A binder for this site on an Actinomycetes FAD-binding domain-containing protein faces a mixed chemical problem. The surface is built largely from loops, where prolines and aromatic rings lie beside charged side chains and exposed backbone. Covering the nonpolar patches without stranding the polar groups is the challenge.

Target sequence: MITGLDVRYPAGDHPLAGRRVPDATLKTAHGATRVHELLHAARPVLLNLSGNTEVTAAGWTDRVDVVEARSEHDYWPVPVVGEVDAPAALLIRPDGHVAWVADADVPPDVPALRTALSTWFGPAKTVTP

Starting minibinder, 63 residues: GHYYLFKGWSKEKVEKFFDKFIENFKKMYNNKEIPKEIFYSFYYYEPEFREIFIERFKKEFLQ

Predicted starting complex, target first:
Amino acid sequence: MITGLDVRYPAGDHPLAGRRVPDATLKTAHGATRVHELLHAARPVLLNLSGNTEVTAAGWTDRVDVVEARSEHDYWPVPVVGEVDAPAALLIRPDGHVAWVADADVPPDVPALRTALSTWFGPAKTVTP
Amino acid sequence: GHYYLFKGWSKEKVEKFFDKFIENFKKMYNNKEIPKEIFYSFYYYEPEFREIFIERFKKEFLQ
Repeated sequence: MITGLDVRYPAGDHPLAGRRVPDATLKTAHGATRVHELLHAARPVLLNLSGNTEVTAAGWTDRVDVVEARSEHDYWPVPVVGEVDAPAALLIRPDGHVAWVADADVPPDVPALRTALSTWFGPAKTVTP
Repeated sequence: GHYYLFKGWSKEKVEKFFDKFIENFKKMYNNKEIPKEIFYSFYYYEPEFREIFIERFKKEFLQ
């Protein structure tokens, strides 16, 4: 039975990286939702919790849902570690595991985001000049 | 916290999710095999629905 399970794949040092994302409560322009509701379309999600325009899935918008939201709570639960600050952004695989995460108050690592997008979801769609 | 994607879902709702997953995956990976990490995530975290996932994965990717 699955209780207390902490399956974690290599995705960096952030406590959320590689872990299945917790079902945190979110506020969007259209009302409240939860992180796992965003995954019910069976597509990857780039969840932007800070409004930072550098957080983008350009080249992958055919495959990745970009969602703008705010976290309802300042802290998110993480197995083993306990509560951590709500992140500024996450790339979430369709199986719920975090492939990339930006911490609050730290500039997002956009090259790492693009690497994660290509690693998991194939090459950027565009654009052969 | 709560880490189970399909908490409270019917068998039929989970089946529809995996049908969508397979359709989307084919677009992303251009007929390549599903990465092991994604397969094992569903396998370990969704034990109630393993048969559904295995059947669909086998039909679409391992034939």

In the starting design, the binder's N-terminal loop lay near target R20 and P22, helix 1 ran from target H40 to W120, and helix 2 covered target D95 and H97. All structures and outcomes here are predictions from models, and none has been tested experimentally. Each variant was made from the running best and compared with it.

## Variant 1: H2R/Y3F

H2R/Y3F was predicted to be neutral. Binder position 2 bonded to target D23 backbone to backbone, which arginine did just as histidine had. Next to it in the loop, F3 gave up tyrosine's hydrogen bond to the target P77 backbone and some packing, but still lay against target P22 and P79. The hydroxyl therefore seemed dispensable. The starting design remained the running best.

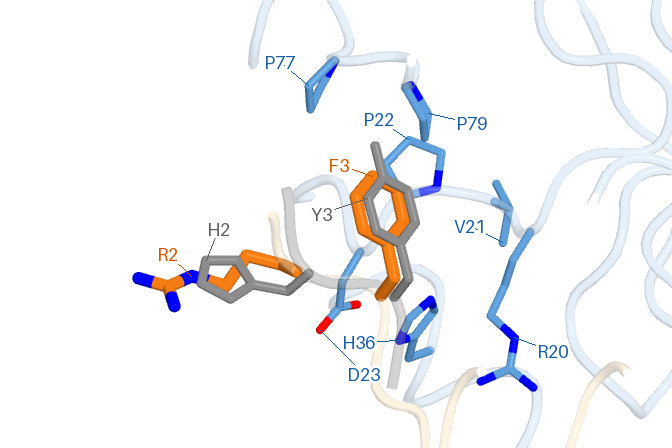
H2R/Y3F near target R20, P22, D23, P77 and P79, with old side chains in gray, new ones in orange and target residues in blue. The close-ups each come from a single predicted structure, whose polar contacts are dashed; the text follows the consensus of the predictions, so the two can differ.

## Variant 2: Y3N/Y29M/E37F/S41L

Y3N/Y29M/E37F/S41L brought no predicted gain or loss and was not kept. Binder N3 left the target prolines but held its backbone bond to target R20. M29 and F37 both packed against target W120, without their predecessors' hydrogen bonds. On helix 2, L41 traded serine's polar network for packing on target V7 and H97. New nonpolar contact may have offset the lost bonds.

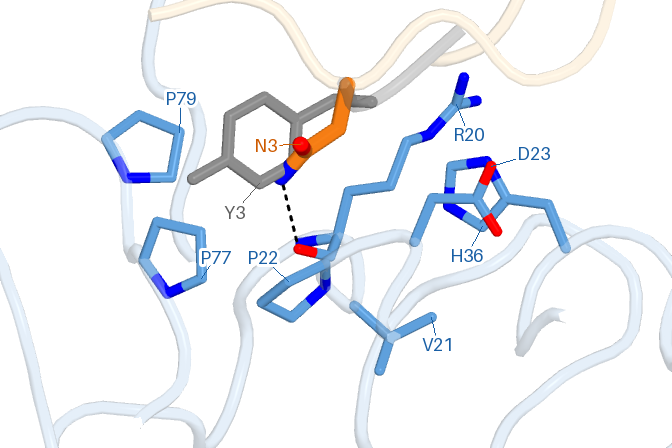
Y3N with target R20, V21, P22, P77 and P79.

## Variant 3: Y3A/F17D

Y3A/F17D gave a large predicted loss and was dropped. The binder could no longer be placed reliably. Its Y3 had covered target P22 and P79, and F17 on helix 1 had rested on target H40 and A42. Since variant 2 tolerated losing the ring at position 3, suspicion fell more on the aspartate, a charge that is costly to bury, although neither change was tested alone.

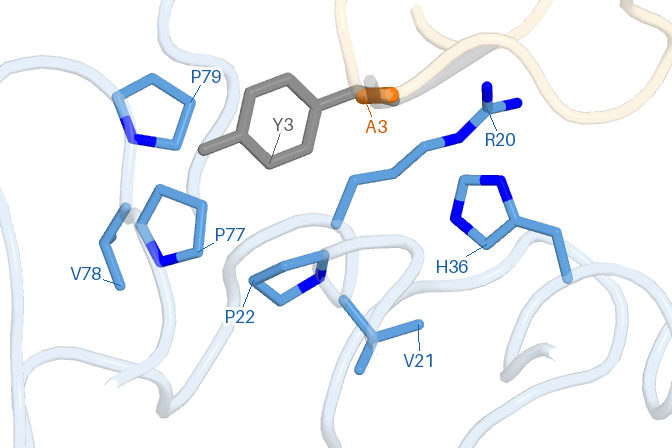
Y3A with target R20, P22, P77 and P79.

## Variant 4: L5M

On its own, L5M was predicted to be neutral. The binder's loop leucine had packed against target R20, H36 and D95. Methionine kept H36 and reached target L39 instead of the other two, while binder S41 lost a hydrogen bond to target R20. One flexible hydrophobic side chain apparently served as well as another, and the running best stayed unchanged.

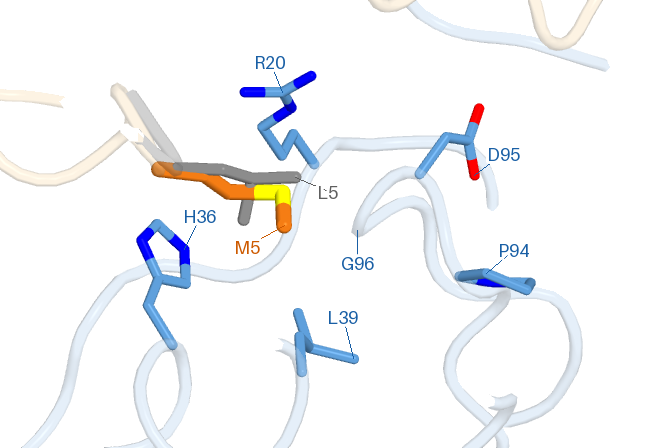
L5M with target R20, H36, L39 and D95.

## Variant 5: L5W/F21W

L5W/F21W was predicted to be strongly deleterious and was discarded. No dependable binding arrangement emerged. Binder L5 had sat among target R20, H36 and D95, and F21 on helix 1 had lain against target P94. A rigid indole may have been too bulky for either space, or for both together.

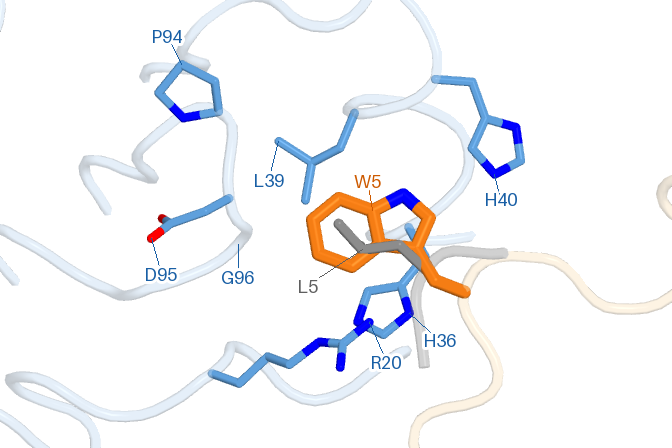
L5W with target R20, H36, L39, H40 and D95.

## Variant 6: F21W/S41H

A predicted loss followed F21W/S41H, which was also set aside. Binder W21 still packed on target P94, so this tryptophan could be accommodated, pointing toward L5W as the greater problem in variant 5. Binder S41 had hydrogen-bonded to target R20, D95 and H97, whereas histidine engaged only R20. Leucine had been tolerated here without those bonds, so a poorly fitting ring seemed likelier than lost bonding alone, though W21 may have contributed.

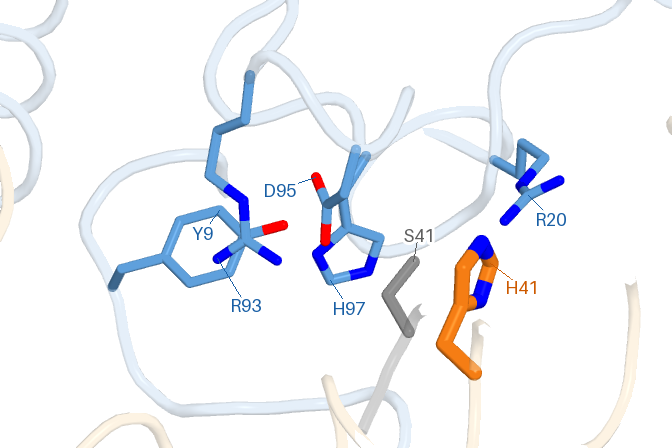
S41H with target R20, D95 and H97.

## Variant 7: F21Y/S41Y/F42E/Y45W

F21Y/S41Y/F42E/Y45W was predicted to be deleterious and was not retained. The binder shifted on the target. Its Y21 kept target P94 and added D95, but Y41 abandoned serine's network for target Y9. E42 lost phenylalanine's packing on target D95, plausibly through charge repulsion. W45 moved onto D95, leaving tyrosine's contacts with target L5, V7, R20 and H97. Much of helix 2's fit had changed, so no single culprit could be named.

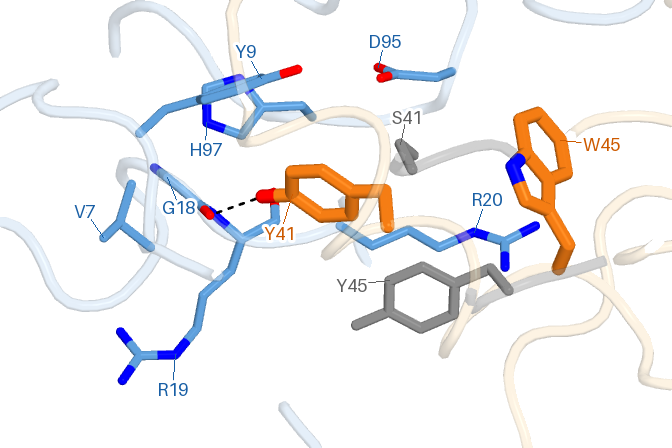
S41Y/Y45W with target V7, Y9, R20, D95 and H97.

## Variant 8: Y4S/Y40K

Y4S/Y40K was predicted to be beneficial and became the running best. Both binder tyrosines were peripheral: Y4 in the loop grazed target I2, R20 and H36, and Y40 on helix 2 brushed target Y9. S4 remained marginal and K40 made no lasting contact, while binder Y3 lost its contacts with target V21 and P77. The contacts did not explain the gain, though replacing little-used aromatics with polar residues may have suited the binder itself.

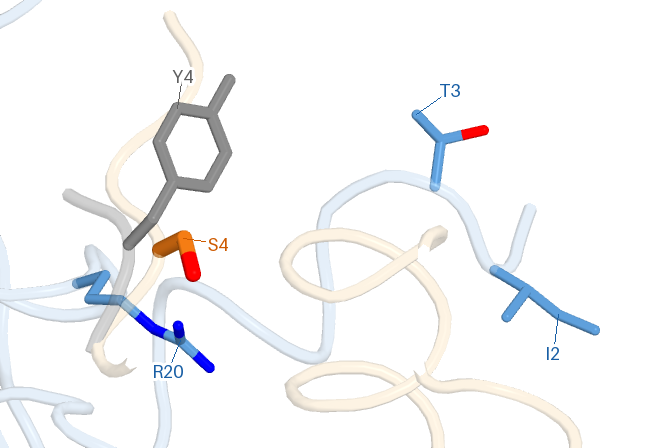
Y4S with target I2, T3 and R20.

## Variant 9: P35L

P35L produced a predicted gain and was carried forward. The proline, early in binder helix 2, had only skimmed target W120, and leucine had no persistent target contact. Elsewhere, binder Y29 gained packing on target P123 while binder I38 lost target W120. The benefit was probably indirect, perhaps from a backbone freed of proline's constraint that let the helices settle differently.

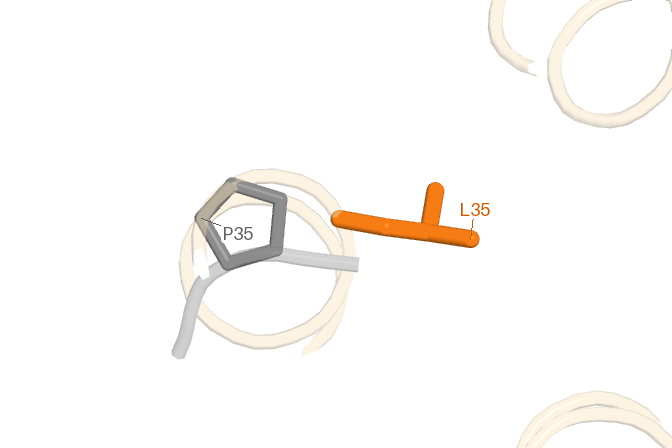
P35L, with the old binder laid onto the new pose and no target residue close enough to draw.

## Variant 10: L5I

The prediction for L5I was neutral. Binder I5 lost leucine's packing on target R20 but kept target H36 and D95, along with the backbone bond to target H40 present in the running best. As with methionine, the exact shape of a medium-sized hydrophobic residue seemed to matter little. Leucine stayed.

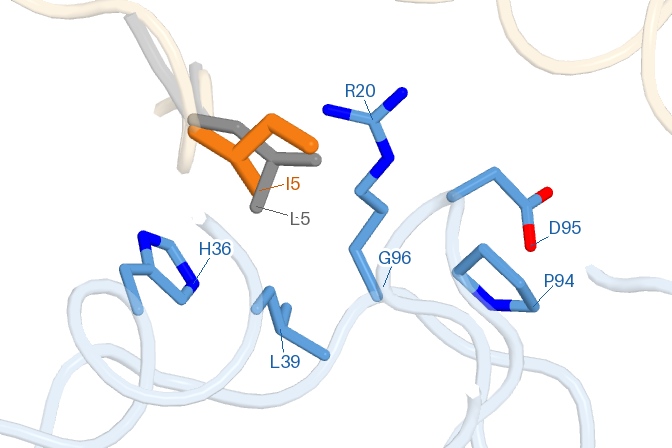
L5I with target R20, H36, L39 and D95.

## Variant 11: F21V/N24Q/Y29R/Y44F

F21V/N24Q/Y29R/Y44F led to a large predicted loss and was rejected. The binder moved, with its smaller V21 still on target P94 and Q24 packing on target R43 and P94 instead of bonding to the target A42 backbone. Binder Y29 had covered target W120 through P123; arginine packed on target T119 and G122, holding W120 by a backbone bond. Binder F44 lost tyrosine's contacts with target G4 and bonded through backbone to target R20. Disturbing several supports along helix 1 may have unseated it, but the changes could not be separated.

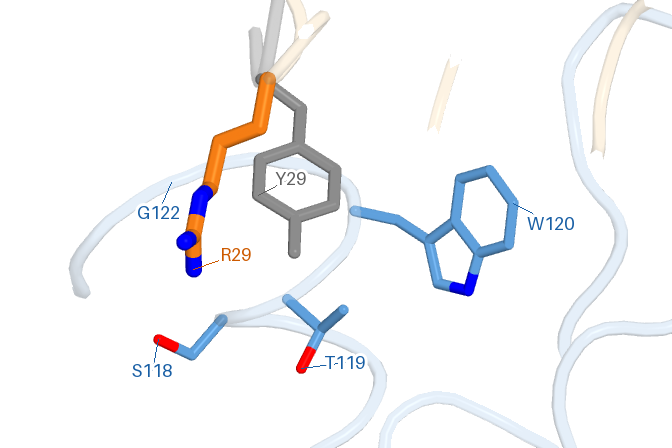
Y29R with target S118, T119, W120 and G122, the old binder laid onto the new pose.

## Variant 12: Y45F

Y45F was predicted to make no appreciable difference and was not adopted. In the running best, this ring on binder helix 2 packed against target R20, and phenylalanine did the same. Either ring can lie against arginine's side chain, so the hydroxyl appeared to add little in this background.

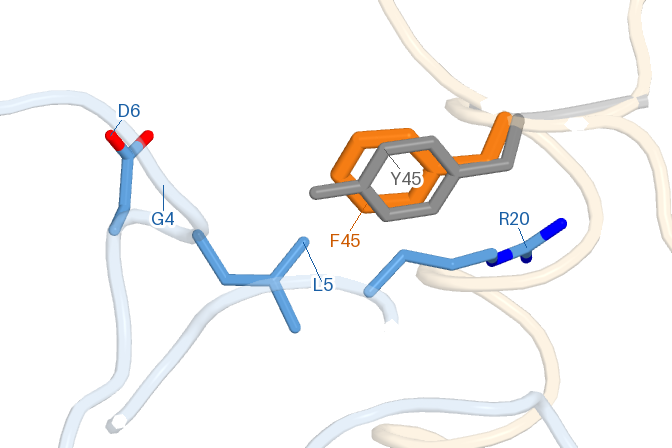
Y45F with target G4, L5, D6 and R20.

## Variant 13: L5M/F17W/I38L/E55K

With L5M/F17W/I38L/E55K came a predicted gain, and all four changes entered the running best. Binder W17 kept phenylalanine's packing on target H40 and A42 and added hydrogen bonding to the backbone of target L39 and H40, which an indole NH can offer. Binder M5 exchanged its contacts with target H36 and H40 for L39, and L38 packed on target R93 in place of D95. Position 55, on binder helix 3, stayed off the interface. Tryptophan was an attractive explanation, especially as L5M had earlier been neutral, but it was not isolated.

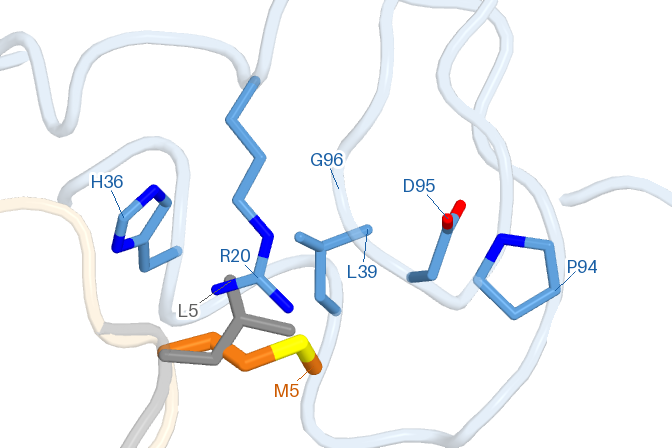
L5M with target R20, H36, L39 and D95.

## Variant 14: I34V

I34V was predicted to be neutral, leaving the running best in place. On binder helix 2, valine packed against target W120 as isoleucine had. The extra carbon apparently contributed little against that broad ring.

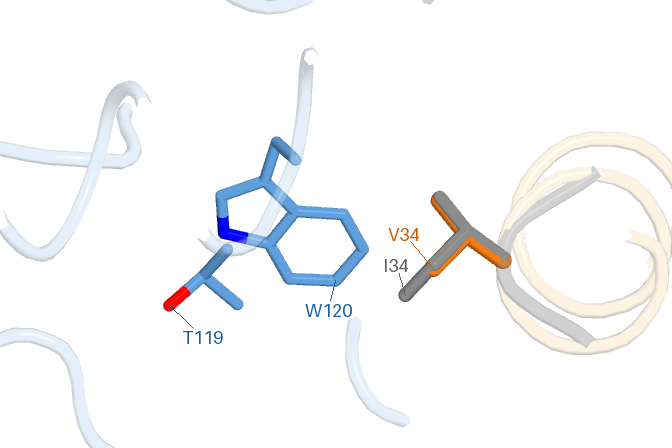
I34V with target T119 and W120.

## Variant 15: Y3E/W17I

For Y3E/W17I the prediction was a loss, and neither change was kept. Binder Y3 had been packing on target V21, P22 and P79 and bonding to target R20 and P77. Glutamate only brushed target R20 and H36, forming no salt bridge. Binder I17 lost tryptophan's hydrogen bonding and scarcely reached target H40 and A42. As in variant 3, removing both aromatics was costly, with each one's share unresolved.

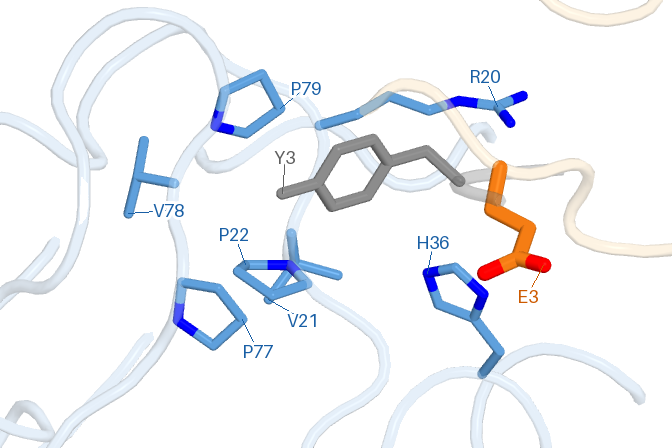
Y3E with target R20, P22, H36, P77 and P79.

## Variant 16: F42Y

F42Y alone was predicted to be strongly deleterious, so phenylalanine stayed. On binder helix 2, tyrosine kept the packing on target D95 and added a hydrogen bond to the target P94 backbone. Binder M5 gained a backbone bond to target H40, while binder Y3 lost its bond to target P77. These contacts did not account for so large a loss. Perhaps the hydroxyl was crowded, or cost more to strip of water than its bond repaid.

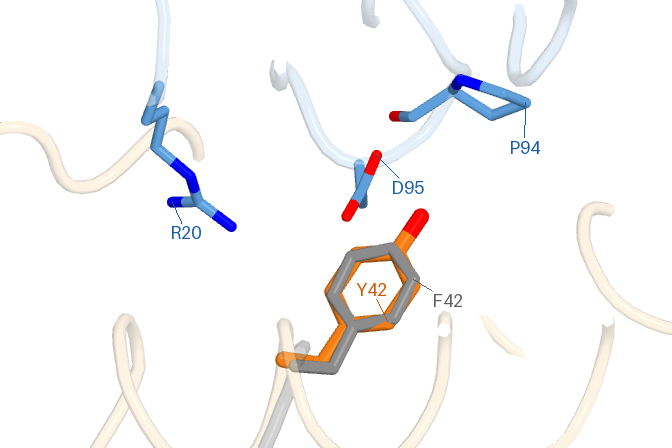
F42Y with target R20, P94 and D95.

## What the predictions favor

The overall best was variant 13, a large predicted gain over the start with a confidently modelled interface. It carried Y4S/L5M/F17W/P35L/I38L/Y40K/E55K.

Final sequence: GHYSMFKGWSKEKVEKWFDKFIENFKKMYNNKEILKELFKSFYYYEPEFREIFIKRFKKEFLQ

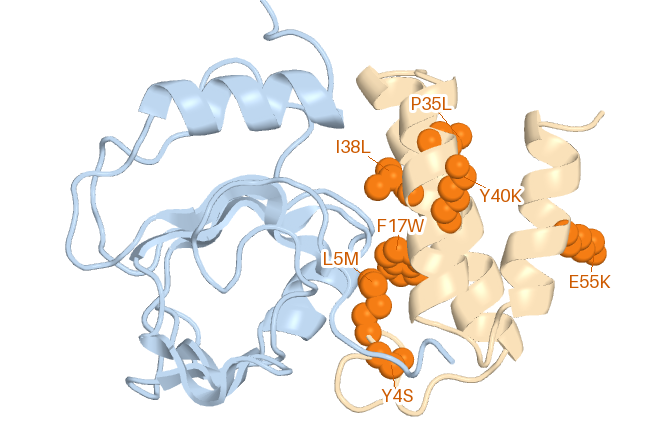
The final complex, with the target in pale blue, the binder in pale orange and side chains that differ from the start as orange spheres.

The predictions favored an aromatic at binder position 17 against target H40 and A42, with tryptophan in the best design, and phenylalanine at binder 42 against target D95. Binder 5 suited leucine, isoleucine or methionine, and binder 3 and 45 accepted tyrosine or phenylalanine. Binder F21, M28, Y29 and I34 covered the nonpolar surface at target P94, F121 and W120. Binder N24, S41 and E46 supplied polar partners for the target A42 backbone, D95 and H97, and R20, respectively, although E46 was never varied. At the margins, polar residues at binder 4 and 40 together, and leucine at 35, were favored.

The clearest change to avoid was tyrosine at binder 42, despite its added hydrogen bond. On the weaker evidence of combined changes, the predictions also disfavored tryptophan at binder 5, rings at 41, acids at 17 or 42, simultaneous loss of the aromatics at 3 and 17, and reworking 21, 24, 29 and 44 together.